Reading the interface of a minibinder against a histidine phosphatase

The target is a histidine phosphatase family protein from a Patescibacteria bacterium.

Target sequence: MSEITANTAHRFLIFRHGLATRNPNGYGEQILSAPLLDEGIPAIEKLGLFLAKSAGDFQYCSEILRCRQTAEIVTKITDKQFVFDARLNEYHQEPFPQFVERVDSFLVEAIEKADRFKQTRDATEEPVTIWICTHGAVIAALKHLLLEGSFSQENELDYTQPGELLEIWKKSLQLHIFN

The starting 76-residue minibinder: MIVKDPNGREVEVSDEELEMYREVFNETAGMLGIEPIDTSDPNFIEKLWEKLAPDAERFDFFNSQLFELYLKRREQ

Folding the sequences together gives this model.
């Protein structure tokens, strides 16, 4: 099980890609290739403006196209570059324990990098701020890991909507909606 | 009975396989916060799809996880 503590000294800004399908039966075979829909872009532009006014020390993104396109819009607005990581890809065709393990592994590594950065930067009261662009199931998992210190099959996956952003800091959760 | 695989394709489940499928069905629904659905209801699939369909990734999660659990149980 995850060794990530409920210690959330760092500030997480976690957002789901923009709207990429209206198909009531999911993405199916297009889960890797579906692009953002034009109607999903305005919310991402507003989200990018919010991020531009925020700190951002690290930026991570899923490799899947709809997330890459979301990150591209944010990059144009904020001039901050994302590191792409497959551990942030949506759940699809894998044993659930492997999904849990890869999300946990990502978060542990992201926290370790933030810890080292905090130790080496000039003294400040500002938290290290981490941006994560990812998907519904991954965000639900990250929420449990950050707020409760663990995530498993016994936890409920509570999905955020496309284009929404969760802010998690000091065991507090705030949802930001941009539509 | 017709179910969907992780890619959204329809697959027919034999009567013999159905009990295994019913066991994992509500386990998977529970992971998404869906109350157990009466699988003897002839409309239970459609009722589930209505609860999933507003969110494509939620729908894909259900189908993919259900099929992984079903395959795992068949191999045991």
């Amino acid at each position: 099980m995850s060794e990530i503590t409920a210690n959330t000294a760092h500030r997480f800004l976690i957002f789901r890609h923009g709207l990429a399908t209206r198909n009531p039966n999911g993405y199916g075979e297009q889960i890797l290739s579906a692009p953002l829909l034009d109607e999903g872009i305005p919310a991402i532009e507003k989200l990018g403006l919010f991020l531009a006014k925020s700190a951002g020390d690290f930026q991570y993104c899923s490799e899947i196209l709809r997330c890459r396109q979301t990150a591209e819009i944010v990059t144009k607005i904020t001039d901050k570059q994302f590191v792409f990581d497959a551990r942030l890809n949506e759940y699809h065709q894998e044993p659930f324990p492997q999904f849990v393990e890869r999300v946990d592994s990502f978060l542990v590594e992201a926290i370790e990098k933030a810890d080292r950065f905090k130790q080496t930067r000039d003294a400040t009261e500002e938290p290290v701020t981490i941006w994560i662009c990812t998907h519904g199931a991954v965000i639900a998992a990250l929420k449990h890991l950050l707020l409760e210190g663990s995530f498993s099959q016994e936890n409920e996956l509570d999905y955020t909507q496309p284009g929404e952003l969760l802010e998690i800091w000091k065991k507090s959760l705030q949802l930001h909606i941009f539509n | 009975m017709i179910v969907k695989d992780p890619n959204g394709r329809e697959v027919e489940v034999s009567d013999e396989e159905l009990e295994m499928y019913r066991e994992v069905f509500n386990e998977t629904a529970g992971m998404l916060g869906i109350e157990p659905i009466d699988t003897s209801d002839p409309n239970f699939i459609e009722k589930l799809w209505e609860k999933l369909a507003p969110d494509a990734e939620r729908f894909d999660f259900f189908n993919s996880q259900l099929f992984e659990l079903y395959l795992k149980r068949r191999e045991q």

The site is mostly loops. It offers the target's Arg16, His17, Arg66 and His135 in a polar pocket, a stretch from Asn23 to Gly28, and a surface that includes Tyr91, Phe96, Leu157 and Tyr159. All structures and outcomes here come from computation, not experiment.

Each mutant is compared with the parent, the best design so far. Mutations are always in the binder, and the residues they touch are the target's.

What happens if we change asparagine 7 to leucine and glutamate 57 to isoleucine? Asn7, in a loop, rests against Glu29. Glu57, on helix 3, forms salt bridges with Arg16 and Arg66 and hydrogen bonds with His17, His135 and the Gly136 backbone.

Prediction: The pair is predicted to destabilize the complex severely, and no reliable pose emerges. The lost charge is a suspect, but either mutation could be responsible.

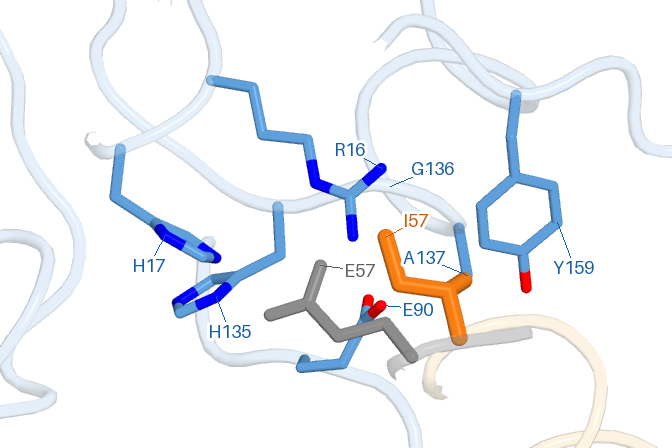
Glutamate 57 to isoleucine, overlaid on the parent's pose near Arg16, His17 and His135, with the old side chain gray, the new one orange and target residues blue. In every panel, a dashed line is a polar contact in that particular model; the discussion ignores those that don't recur across predictions.

What about glutamate 57 to isoleucine alone, at the same arginines and histidines?

Prediction: This mutant is expected to be a far weaker binder, again without a dependable pose. The pocket probably needs a carboxylate, much as such enzymes hold a negatively charged phosphate, and isoleucine offers neither charge nor side-chain hydrogen bonds.

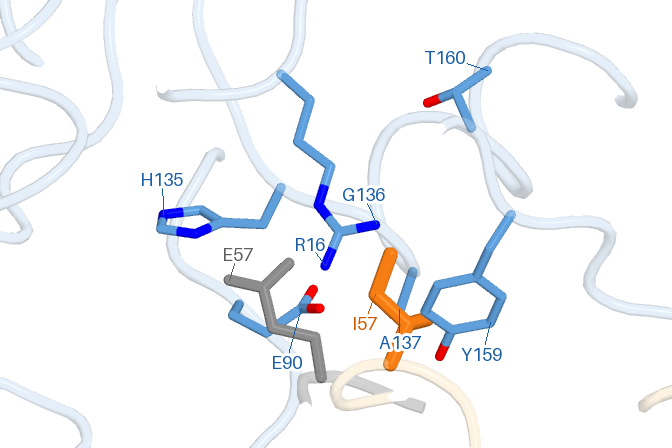
Glutamate 57 to isoleucine, overlaid on the parent's pose near Arg16, Glu90 and His135.

How does methionine 31 to glutamate fare? Met31, on helix 1, lies against Phe96 and Gln153, and its backbone hydrogen bonds to that of Leu157.

Prediction: The mutation is predicted to impair binding greatly, leaving the binder's placement uncertain. Burying a charge beside Phe96 likely costs too much, since the carboxylate must shed water.

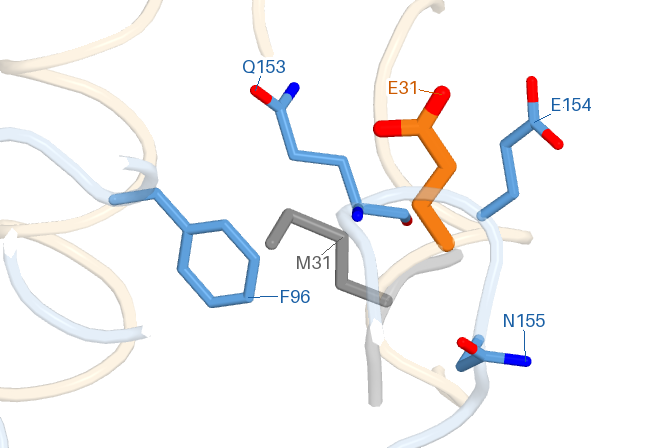
Methionine 31 to glutamate, overlaid on the parent's pose near Phe96 and Gln153.

Suppose we combine lysine 4 to proline with phenylalanine 61 to tyrosine? Lys4, in the first strand, only grazes Asn25. Phe61, on helix 3, nestles among Tyr91, Phe96 and Leu157.

Prediction: A much weaker binder is expected, with no trustworthy pose. Proline may disrupt the strand, or the hydroxyl may suit the nonpolar surroundings poorly; this mutant cannot separate the two.

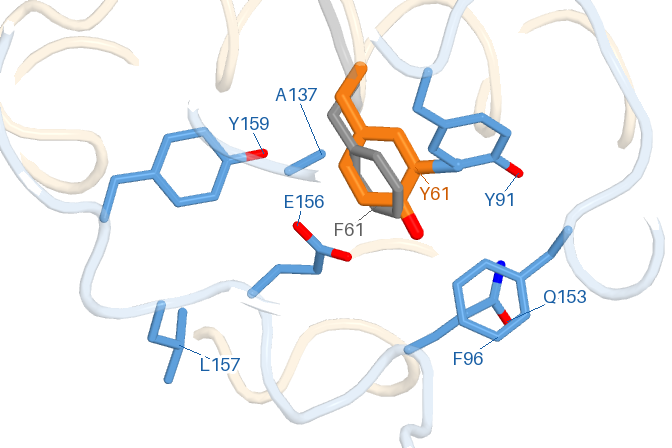
Phenylalanine 61 to tyrosine, with Tyr91, Phe96 and Leu157.

What follows from leucine 32 to glutamate with serine 64 to isoleucine? Leu32, on helix 1, contacts Leu157 and Tyr159. Ser64, on helix 3, touches Tyr91 and hydrogen bonds to the Gln93 backbone.

Prediction: Together they are predicted to destabilize the complex badly, and the binder finds no convincing position. Charge on a greasy patch and bulk in place of a small hydroxyl are both plausible causes.

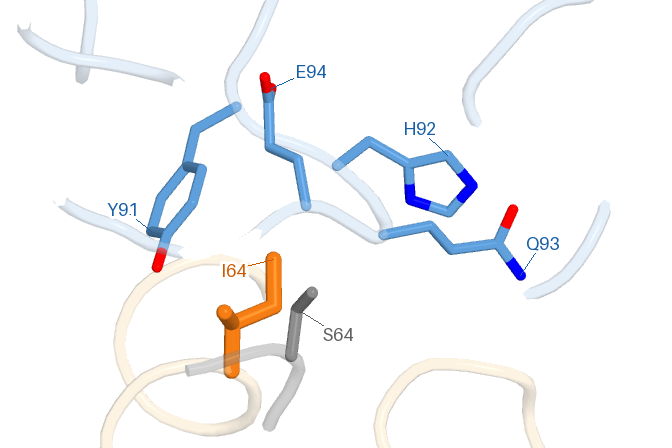
Serine 64 to isoleucine, beside Tyr91, His92 and Gln93.

What does phenylalanine 67 to tryptophan do? Phe67 is on helix 3 and has no consistent contact with the target.

Prediction: It is predicted to improve binding, and this mutant becomes the parent. Trp67 makes no lasting contact either, though the binder's Ser64 now leans on Gln93. The contacts hardly explain the gain; the larger ring may steady the binder itself.

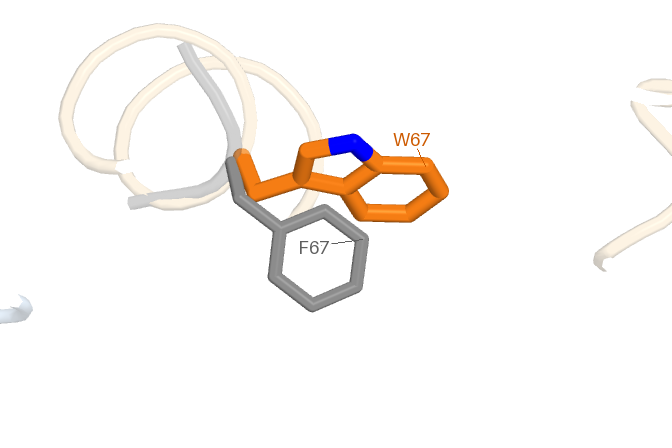
Phenylalanine 67 to tryptophan, with no target residue near enough to draw.

And asparagine 7 to aspartate with tryptophan 49 to tyrosine? In this parent, Asn7 just brushes Glu29 and Gln93, while Trp49, on helix 2, skims Asn25.

Prediction: The pair is predicted to stabilize the complex, and both mutations join Trp67 in the new parent. Asp7 hydrogen bonds to Gln93, while Tyr49 remains marginal. The binder's Ser64 gains His92, although its Asp60 loosens from Tyr27 and Gly28. The new bond may help, but neither mutation is tested alone.

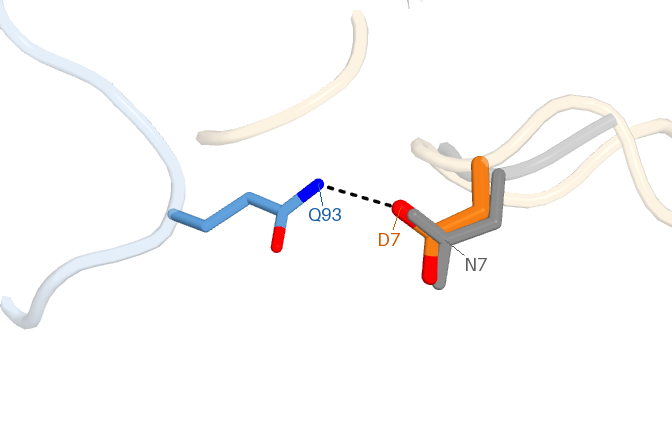
Asparagine 7 to aspartate, beside Gln93.

What should we expect from serine 64 to lysine? Ser64 now sits against Tyr91, His92 and Gln93, still bonded to the Gln93 backbone.

Prediction: Lysine is predicted to impair binding drastically, and no pose is credible. This snug spot probably favors a small hydroxyl, which would also fit the isoleucine mutant.

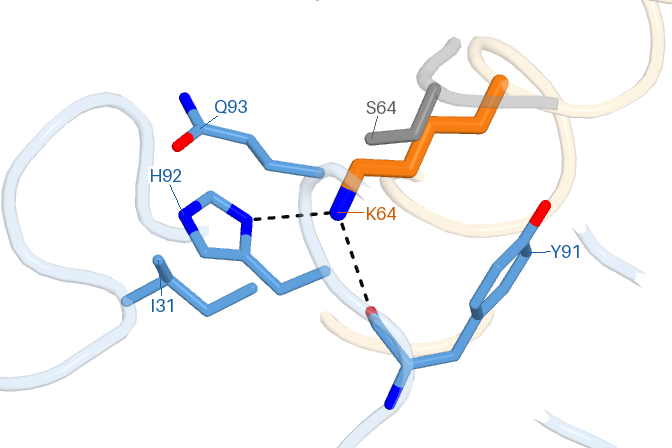
Serine 64 to lysine, among Tyr91, His92 and Gln93.

Consider arginine 58 to leucine, on helix 3, where Arg58 lies along Tyr159. What is the result?

Prediction: We expect a far weaker binder. Leu58 still touches Tyr159, but the binder's Leu32 loses it, and its Ser64 slips off His92 and Gln93, despite new contacts elsewhere. Arginine's reach or charge may help seat the binder.

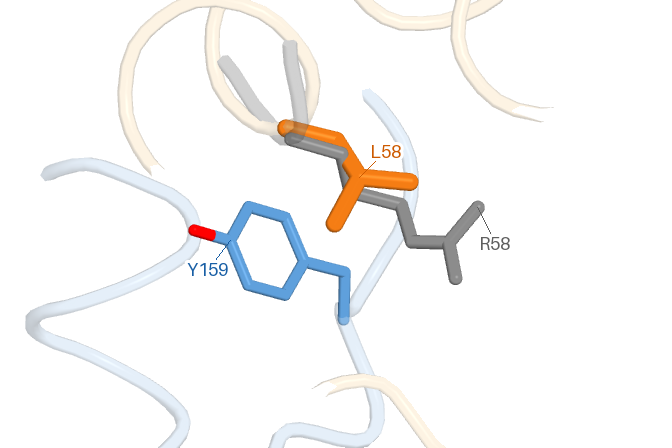
Arginine 58 to leucine, next to Tyr159.

How about alanine 56 to serine? Ala56, on helix 3, fits against Gly26 and Tyr27.

Prediction: Serine is predicted to destabilize the complex. It keeps those contacts and hydrogen bonds to the Asn23 backbone, while the binder's Ser64 loses His92. Perhaps the new bond does not repay the cost of taking a hydroxyl out of water, and serine also favors helices less than alanine does.

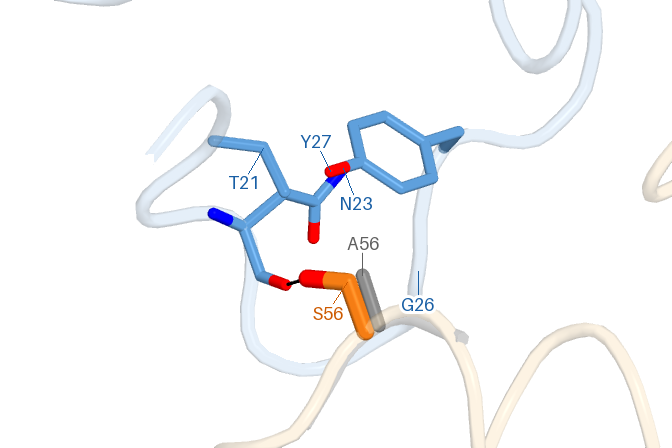
Alanine 56 to serine, with Asn23, Gly26 and Tyr27.

What does phenylalanine 61 to tyrosine do by itself, amid Tyr91, Phe96 and Leu157?

Prediction: It is predicted to impair binding sharply. Tyr61 keeps these neighbors and reaches Ala137, but the binder's Met31 loses Phe96 and its backbone bond to Leu157, and its Leu32 loses Tyr159. The hydroxyl seems to displace helix 1, a loss that new hydrogen bonds elsewhere do not offset.

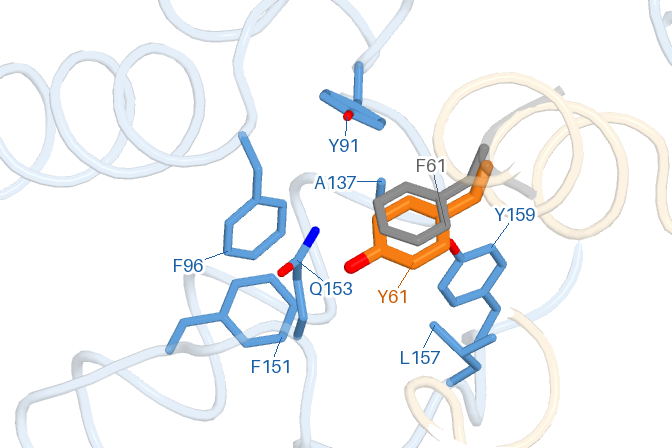
Phenylalanine 61 to tyrosine, with Tyr91, Phe96, Ala137 and Leu157.

What if alanine 56 to serine accompanies aspartate 60 to glutamate? Ala56 touches Gly26 and Tyr27; Asp60, on helix 3, touches Gly26 and hydrogen bonds to the Tyr27 backbone.

Prediction: This is expected to be a weaker binder. Ser56 bonds to the Asn23 backbone but leaves Gly26. Glu60 adds hydrogen bonds to His92 and the Gly28 backbone, while the binder's Leu32 loses Leu157. Serine alone already sets the design back, so the part Glu60 plays is unclear.

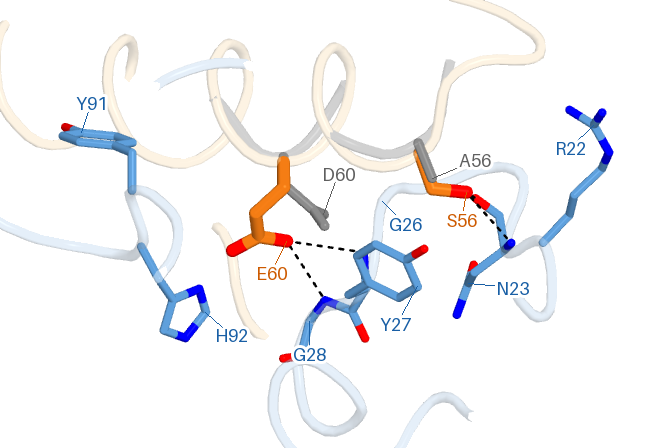
Aspartate 60 to glutamate and alanine 56 to serine, near Asn23, Tyr27, Gly28 and His92.

What about alanine 56 to serine, at Gly26 and Tyr27, with glutamine 65 to valine? Gln65, on helix 3, hydrogen bonds to Tyr91 and rests on Tyr91 and Phe96.

Prediction: The combination is predicted to destabilize the complex greatly, with no settled pose. Since serine alone does less harm, the short, branched valine probably adds to the damage.

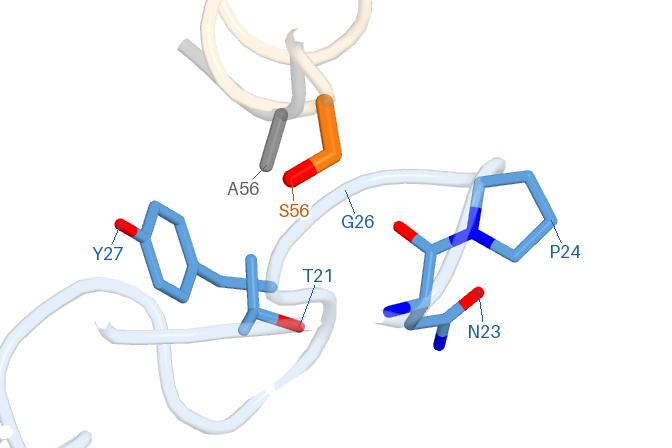
Alanine 56 to serine, near Asn23, Gly26 and Tyr27.

How does glutamine 65 to valine fare with aspartate 7 to asparagine? Gln65 spans Tyr91 and Phe96, and Asp7 bonds to Gln93.

Prediction: These mutations are predicted to impair binding. Asn7 keeps the Gln93 bond and touches Glu29. Val65 retains Tyr91 but loses its hydrogen bond and Phe96. Its shorter reach may matter, though the reversal at position 7 could contribute.

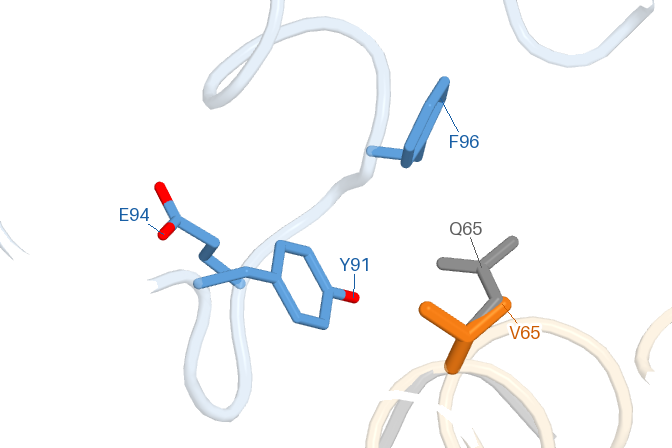
Glutamine 65 to valine, with Tyr91, Glu94 and Phe96.

And glutamine 65 to phenylalanine, against that same Tyr91 and Phe96?

Prediction: Binding is predicted to be about unchanged, so the parent stays. Phe65 lacks the hydrogen bond but covers both rings and reaches Gln153. Added packing plausibly compensates, as valine's smaller surface could not.

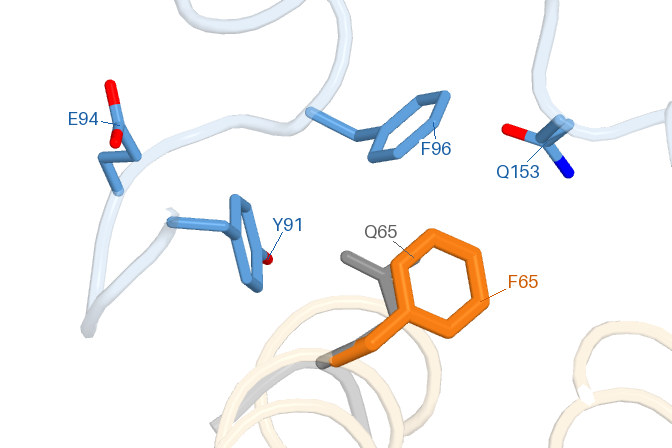
Glutamine 65 to phenylalanine, with Tyr91, Phe96 and Gln153.

What comes of aspartate 7 to asparagine with alanine 56 to serine? Asp7 bonds to Gln93, and Ala56 meets Gly26 and Tyr27.

Prediction: A much weaker binder is expected. Asn7 merely grazes Glu29 and Gln93. Ser56 bonds to the Asn23 backbone but leaves Tyr27, and the binder's Glu57 packs less against His135. The drop exceeds that for serine alone, suggesting that Asp7 helps.

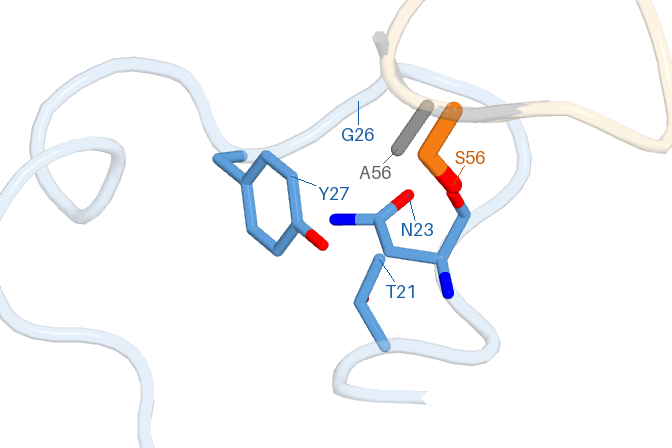
Alanine 56 to serine, beside Asn23, Gly26 and Tyr27.

What if we pair alanine 56 to serine, at Gly26 and Tyr27, with arginine 58 to leucine, at Tyr159?

Prediction: This pair is predicted to impair binding heavily. Ser56 retains only Gly26, and Leu58 stays on Tyr159. The binder's Leu32 again loses Tyr159, and its Glu57 loses packing against Glu90 and His135. Changing both neighbors of Glu57 may unsettle it.

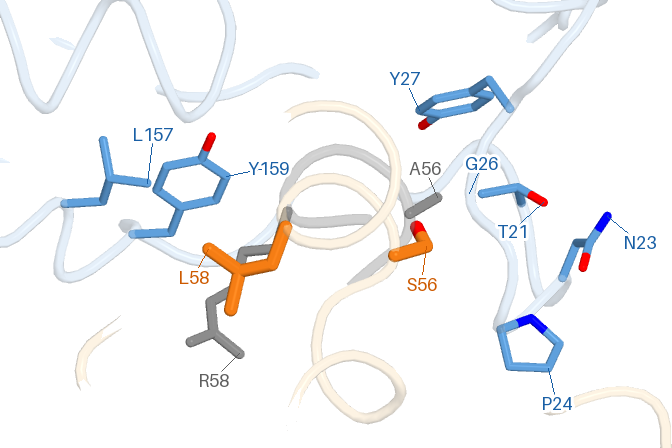
Alanine 56 to serine and arginine 58 to leucine, with Gly26, Tyr27 and Tyr159.

The best design carries phenylalanine 67 to tryptophan, asparagine 7 to aspartate and tryptophan 49 to tyrosine. It is expected to be a far stronger binder than the start, and its modelled interface is confident.

Final sequence: MIVKDPDGREVEVSDEELEMYREVFNETAGMLGIEPIDTSDPNFIEKLYEKLAPDAERFDFFNSQLWELYLKRREQ

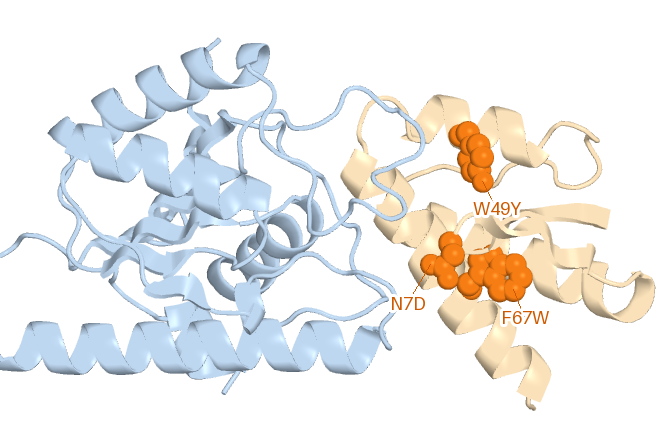
The final complex, with the target pale blue, the binder pale orange and side chains that differ from the start as orange spheres.

So what does this target want? The predictions favor a carboxylate at binder position 57, facing the target's Arg16, Arg66, His17 and His135, flanked by alanine at 56 and arginine at 58. They favor nonpolar binder residues, Met31, Phe61 and probably Leu32, against the target's Phe96, Leu157 and Tyr159. Binder position 64 appears to need a small polar side chain, and 65 one large enough to span the target's Tyr91 and Phe96. At the edges, they favor the binder's Trp67, and Asp7 together with Tyr49.

They argue against charge on the nonpolar patch, hydroxyls at binder positions 56 and 61, bulk at 64, and aliphatic replacements at 57 and 58. A new hydrogen bond is no sure gain, particularly when established packing is lost.